# Editing a minibinder against a halobacterial DUF222 protein

The starting design is a 73-residue minibinder that lays two helices and a loop against its target, a DUF222 domain-containing protein from Halobacteria. All structures and outcomes here are computed predictions, with no experimental check.

Target sequence: MTVDTGEAPITGAVVERVAQGVDPTPSAIADALLALNAELIGRHGELERRAVHVTVDGTRAYRVGRDEWAALLDDFDFDESTAAALRLAHTEQARLLFATAVGADDRFTSDEAGVVVGIDTAEQF

Starting design: SAWDELTKTQRQIVMAQLRNLKKKVEETPVEELDELFERFKRFAKKRGWDSPAMMIIYREYFRKLKAEKKAQQ

Predicted starting complex, target first:
Amino acid sequence: MTVDTGEAPITGAVVERVAQGVDPTPSAIADALLALNAELIGRHGELERRAVHVTVDGTRAYRVGRDEWAALLDDFDFDESTAAALRLAHTEQARLLFATAVGADDRFTSDEAGVVVGIDTAEQF
Amino acid sequence: SAWDELTKTQRQIVMAQLRNLKKKVEETPVEELDELFERFKRFAKKRGWDSPAMMIIYREYFRKLKAEKKAQQ
Repeated sequence: MTVDTGEAPITGAVVERVAQGVDPTPSAIADALLALNAELIGRHGELERRAVHVTVDGTRAYRVGRDEWAALLDDFDFDESTAAALRLAHTEQARLLFATAVGADDRFTSDEAGVVVGIDTAEQF
Repeated sequence: SAWDELTKTQRQIVMAQLRNLKKKVEETPVEELDELFERFKRFAKKRGWDSPAMMIIYREYFRKLKAEKKAQQ
């Protein structure tokens, strides 16, 4: 069954690839992505001020440090495997967006991760 | 309670929305709070985060936040 990520800006293909390397199922990852997306909508202004970003077709990708990424989960009780899956899914999707954006520096260091937000929705909030 | 109507994922979404609402209330003057909440409700409706149970939770929390901010004036 192809996983439905709903309004989260992470494709089912990315989720399926990430799921192959982690314990949570694609469906569990998709549910966690939906919950995290709701949090990220309220954080986009902070990220925009502090993080390198690109926007492609209404989707915003941010490049952040690993500690900054982990702090996004502070109010959730995700276990470590789910948290890792979320980070990998967001980072893979962000890499695709950075690679697509013309003229953007698409390099991620080993200490960097990605955050992806639907910007048309987030800016209305 | 309205929380009993929600799945685990829906509860997580509502909690995130309440955190977002609280931050917006903190940075918004009291006289603009009603307009803020109207925008919040439209946003929630656009995302499908607006079941009757969710809306009850948002309204009760907003009323609490507004009352608290007015008391600080």

On the binder's first helix, Thr9, Gln12, Ile13 and Ala16 follow a target helix past Asp31, Ala35, Ala38 and Glu39. Binder Arg19 forms salt bridges with target Glu39 and Asp75, while binder Asn20, Lys23 and Lys24 hydrogen-bond to the target's backbone. From the second helix, Phe40 and Phe43 meet the target's terminal Phe125, and Arg47 pairs with target Glu7. The binder's loop residue Trp49 covers target Ala38 and Ile41.

Each candidate is built on, and compared with, the working design, meaning the best one so far.

## 1. Q12A

With Q12A, the candidate is inferior by the score. Binder Gln12 rests against target Ala35, which the shorter alanine only grazes, and binder Ile13 loses its contact with target Ala38. Trimming the side chain probably loosens the fit between the helices, and the starting design stays.

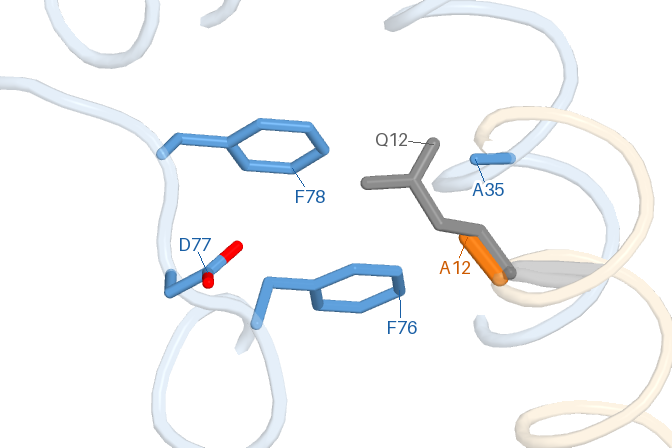
Q12A near target Ala35 and Phe76, with the old side chain in gray, the new one in orange and target residues in blue. In every panel, a dashed line is a polar contact in that particular model; some don't hold up in repeat predictions, and the text doesn't count them.

## 2. T9K and Q12L

Combining T9K and Q12L gives a far inferior score. Binder Lys9 adds a salt bridge to target Asp31, and Leu12 keeps the contact with target Ala35. However, binder Ile13 leaves target Ala38, and binder Arg47 loses its hydrogen bond to target Thr121. Those losses may outweigh the new charge pair, though neither edit can be blamed alone.

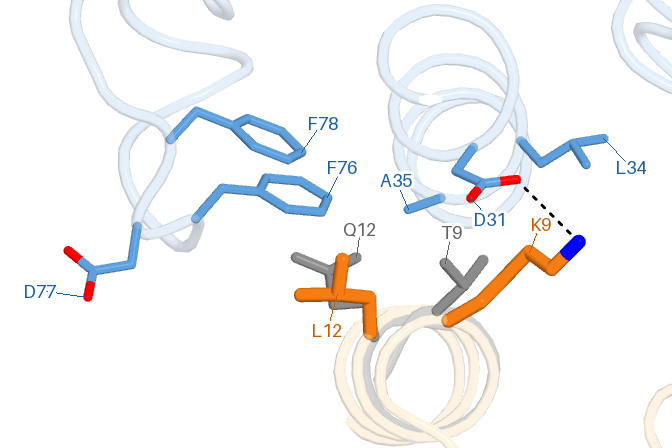
T9K and Q12L beside target Asp31, Ala35 and Phe76.

## 3. Q12D and Q17L

The candidate carrying Q12D and Q17L is superior by the score. Binder position 12 trades target Ala35 for Phe76, on a loop. That puts Asp12 near the similarly negative target Asp77, but binder Lys8 gains a salt bridge to Asp77, which may offset the repulsion.

Binder Leu17 only brushes target Ala38, where glutamine brushed both Ala38 and Phe125, and binder Ile13 shifts from target Ala38 to Ala35. Engaging the loop is a plausible source of the gain, but the edits are not tested separately. Both enter the working design.

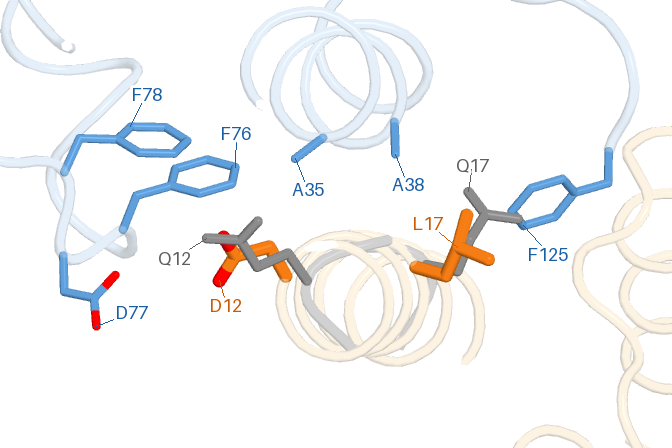
Q12D and Q17L with target Ala35, Ala38, Phe76, Asp77 and Phe125.

## 4. R19K

R19K comes out inferior by the score. Lysine preserves the salt bridges to target Glu39 and Asp75, but lacks arginine's snug contact with Asp75 and sits near the positive target Arg43. Charge alone seems insufficient, and arginine's broad, flat guanidinium group may fit this acidic patch better.

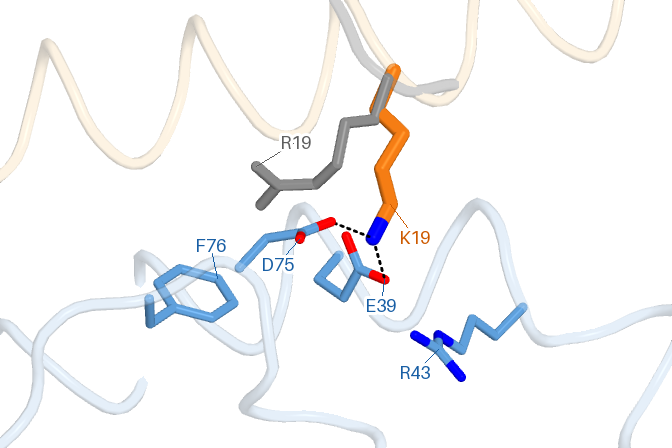
R19K among target Glu39, Arg43 and Asp75.

## 5. R19E and F40G

By the score, R19E with F40G is far inferior. The binder cannot be placed reliably, so only the old contacts offer clues. Glutamate would face the acidic target Glu39 and Asp75, while glycine removes the ring lying against target Phe125 and may destabilize the second helix. Either could hurt.

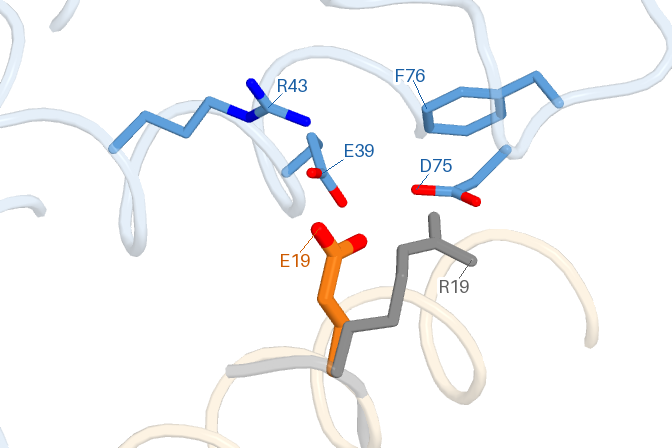
R19E, overlaid on the earlier design's pose, near target Glu39, Arg43 and Asp75.

## 6. A16L and R19N

A16L plus R19N also scores as far inferior, and its position on the target is uncertain. Binder Ala16 sits against target Ala38 and Glu39, where leucine may not have room. Asparagine at 19 is short and neutral, so it cannot replace arginine's salt bridges.

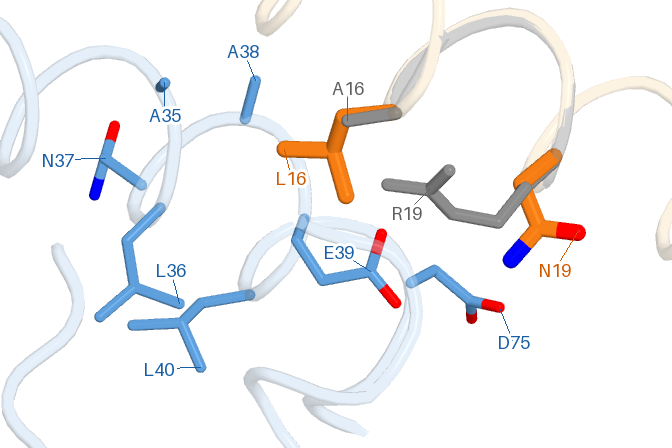
A16L and R19N, superimposed on the earlier design's pose, with target Ala38, Glu39 and Asp75.

## 7. D12N and I13M

Together, D12N and I13M make a candidate far inferior by the score. Binder Asp12 and Ile13 sit firmly against target Phe76 and Ala35 respectively, whereas their replacements only skim the surface. The salt bridge from binder Lys8 to target Asp77 disappears, as does binder Asn20's contact with target Phe125. Binder Leu17 settles against target Ala38, apparently too little compensation.

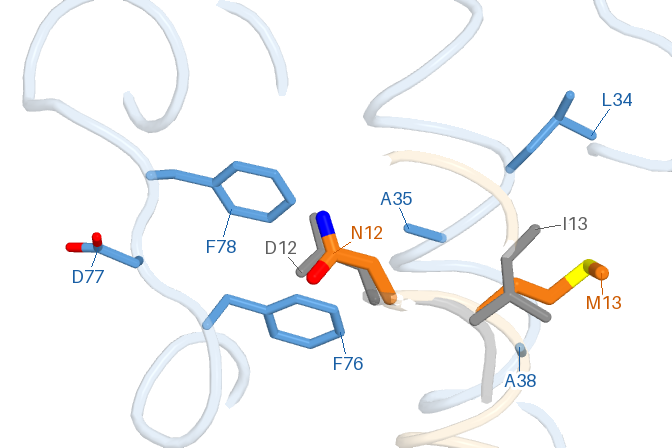
D12N and I13M alongside target Ala35, Ala38, Phe76 and Asp77.

## 8. K46E

K46E leaves the score about level and is not kept. Either side chain only grazes target Gln124, which probably explains why reversing the charge is tolerated. Binder Asn20 also loses contact with target Phe125, and binder Arg47 its salt bridge to target Glu7, suggesting that neither interaction is essential.

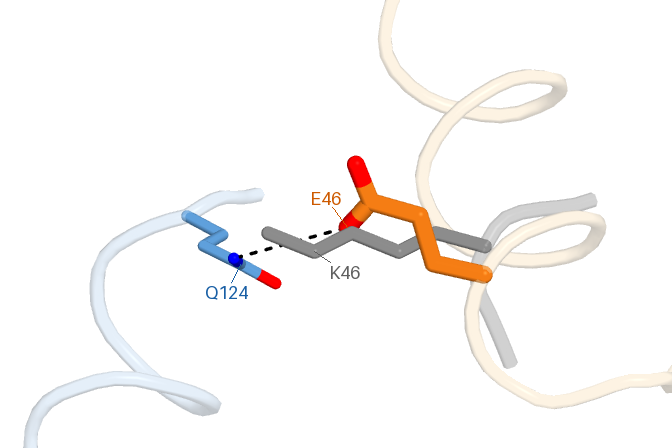
K46E next to target Gln124.

## 9. K23Y

The score rates K23Y far inferior. Binder Lys23 donates a hydrogen bond to the backbone of target Gly42, and with tyrosine no dependable arrangement of the complex emerges. A bulky, neutral ring may be unable to fit where the flexible lysine does.

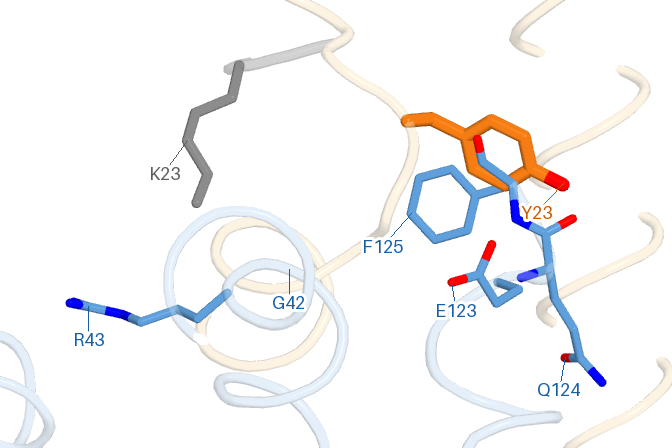
K23Y, placed on the earlier design's pose, near target Gly42, Arg43 and Phe125.

## 10. D12Y

D12Y proves far inferior by the score. Tyrosine keeps aspartate's contact with target Phe76, adds target Ala35 and Phe78, and hydrogen-bonds to target Asp77. Binder Arg39 also gains contact with target Phe125. These contacts do not explain the drop, a reminder that a fuller-looking interface need not be predicted to bind better.

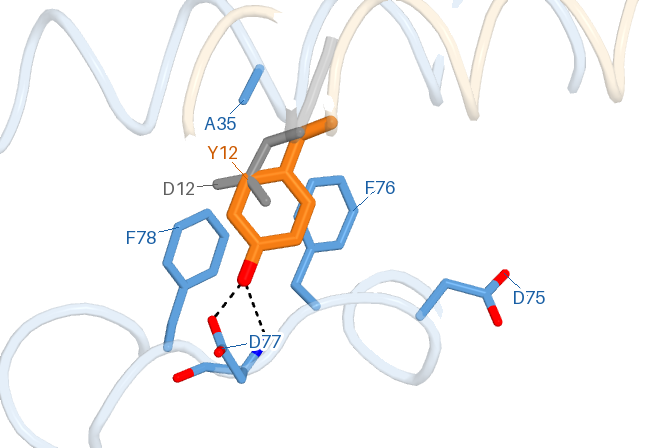
D12Y with target Ala35, Phe76, Asp77 and Phe78.

## 11. I13F and R47T

Pairing I13F with R47T yields a far inferior score. Binder Phe13 spreads beyond target Ala35 to Leu34 and Ala38, and binder Leu17 gains contact with that same Ala38 as binder Trp49 loses it. Binder Thr47 still touches target Glu7, but gives up arginine's salt bridge there, its hydrogen bond to target Asn37 and its contact with target Thr121. Crowding by the ring, the loss of arginine's reach, or both could be responsible.

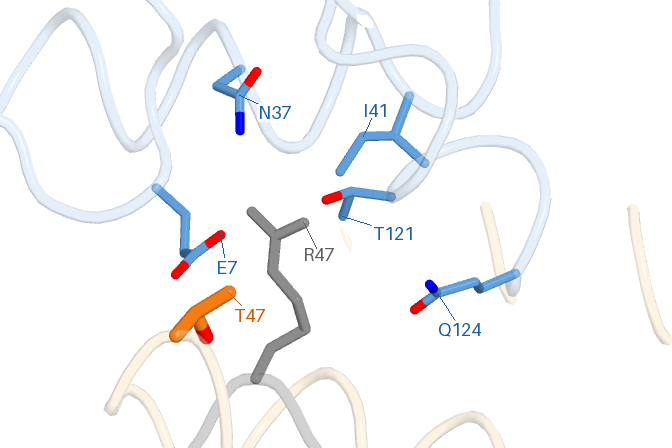
R47T near target Glu7, Asn37 and Thr121.

## 12. R39D

With R39D the score is essentially unchanged, and the working design stands. Binder Arg39 makes only glancing contact with target Phe125, and aspartate makes no lasting contact at all, so the position looks peripheral. Binder Asn20 again parts from Phe125 without evident cost.

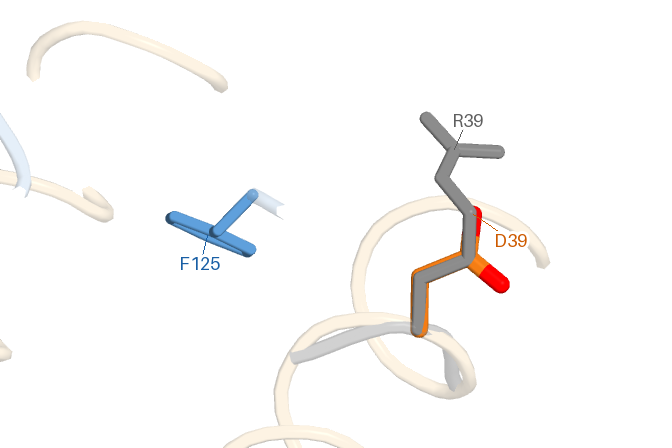
R39D shown with target Phe125.

## 13. D12F and R47S

D12F and R47S together are far inferior by the score, and the binder has no trustworthy placement. Serine is probably too short to reach arginine's target partners Glu7, Asn37 and Thr121. Phenylalanine replaces the aspartate beside target Phe76 with a ring, echoing D12Y, so either edit might account for the result.

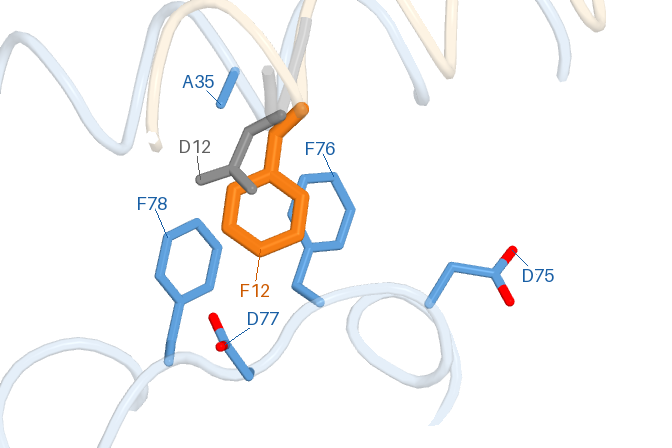
D12F, mapped onto the earlier design's pose, beside target Ala35, Phe76 and Asp77.

## 14. A44L

A44L is superior by the score and joins the working design. Neither alanine nor leucine at this second-helix position holds a contact with the target, but binder Leu17 now rests against target Ala38. The larger hydrophobic side chain may fill space within the binder and help position its helices, an indirect effect that the contacts cannot confirm.

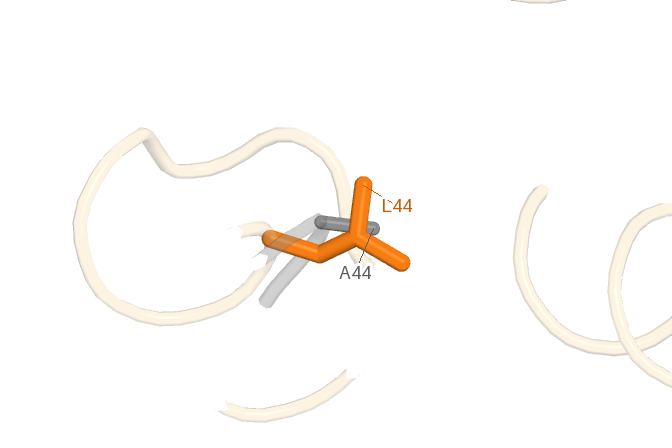
A44L, with no target residue near enough to be drawn.

## 15. N20V

By the score, N20V is inferior. Valine keeps the contact with target Gly42 and adds target Phe125, which binder Leu36 now meets too. Its side chain cannot, however, reproduce asparagine's hydrogen bond to the backbone of target Ala38. That loss may contribute, as may the poor suitability of a beta-branched residue for a helix.

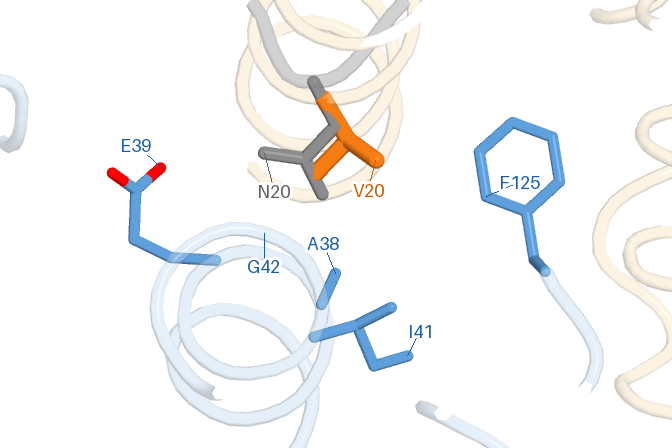
N20V among target Ala38, Gly42 and Phe125.

## 16. F40R

F40R earns a superior score and is carried forward. Like phenylalanine, arginine lies against target Phe125, and a positive side chain can interact favorably with an aromatic ring. Yet binder Lys24 loses contact with Phe125, and binder Asn20 loses both its contact with target Gly42 and its hydrogen bond to target Ala38. The contacts therefore do not explain the gain, and they suggest that this hydrogen bond alone does not explain N20V either.

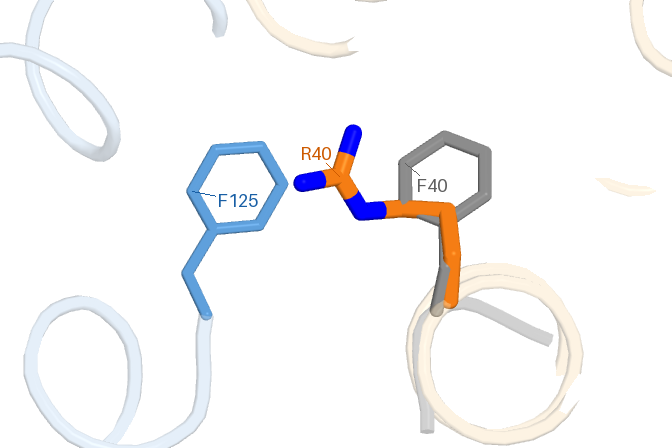
F40R beside target Phe125.

## The final design and what the target wants

The best design overall carries Q12D, Q17L, F40R and A44L. It is far superior to the start by the score, and its interface is predicted with confidence.

Final design: SAWDELTKTQRDIVMALLRNLKKKVEETPVEELDELFERRKRFLKKRGWDSPAMMIIYREYFRKLKAEKKAQQ

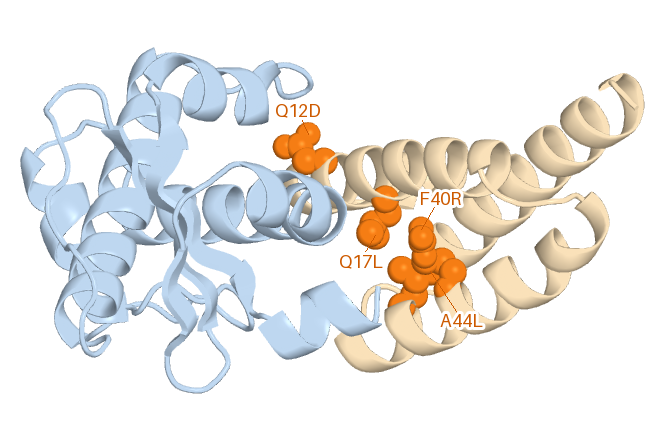
The whole final complex, with the target in pale blue, the binder in pale orange and side chains that differ from the start as orange spheres.

The predictions favor positive binder side chains facing the target's acids: Lys8 at Asp77, Arg47 at Glu7, and Arg19, in preference to lysine, at Glu39 and Asp75. Between them, the binder's nonpolar Ile13, Ala16 and Trp49 cover the target helix around Ala35, Ala38 and Ile41. Binder Leu17, Asn20, Arg40 and Phe43 gather around target Phe125, with arginine favored over phenylalanine at 40. Aspartate is the best-supported choice at binder position 12, and leucine beats alanine at 44. The roles of binder Lys8, Phe43 and Trp49 rest on modelled contacts alone, since they are never edited.

In the binder, the predictions disfavor aromatic rings at 12 and 23, alanine at 12 and valine at 20. Bulkier residues at 13 and 16, removing the positive charge at 19 and shortening Arg47 also look risky, though that evidence comes from paired edits. Charge reversals at 39 and 46 are tolerated, but bring no predicted gain.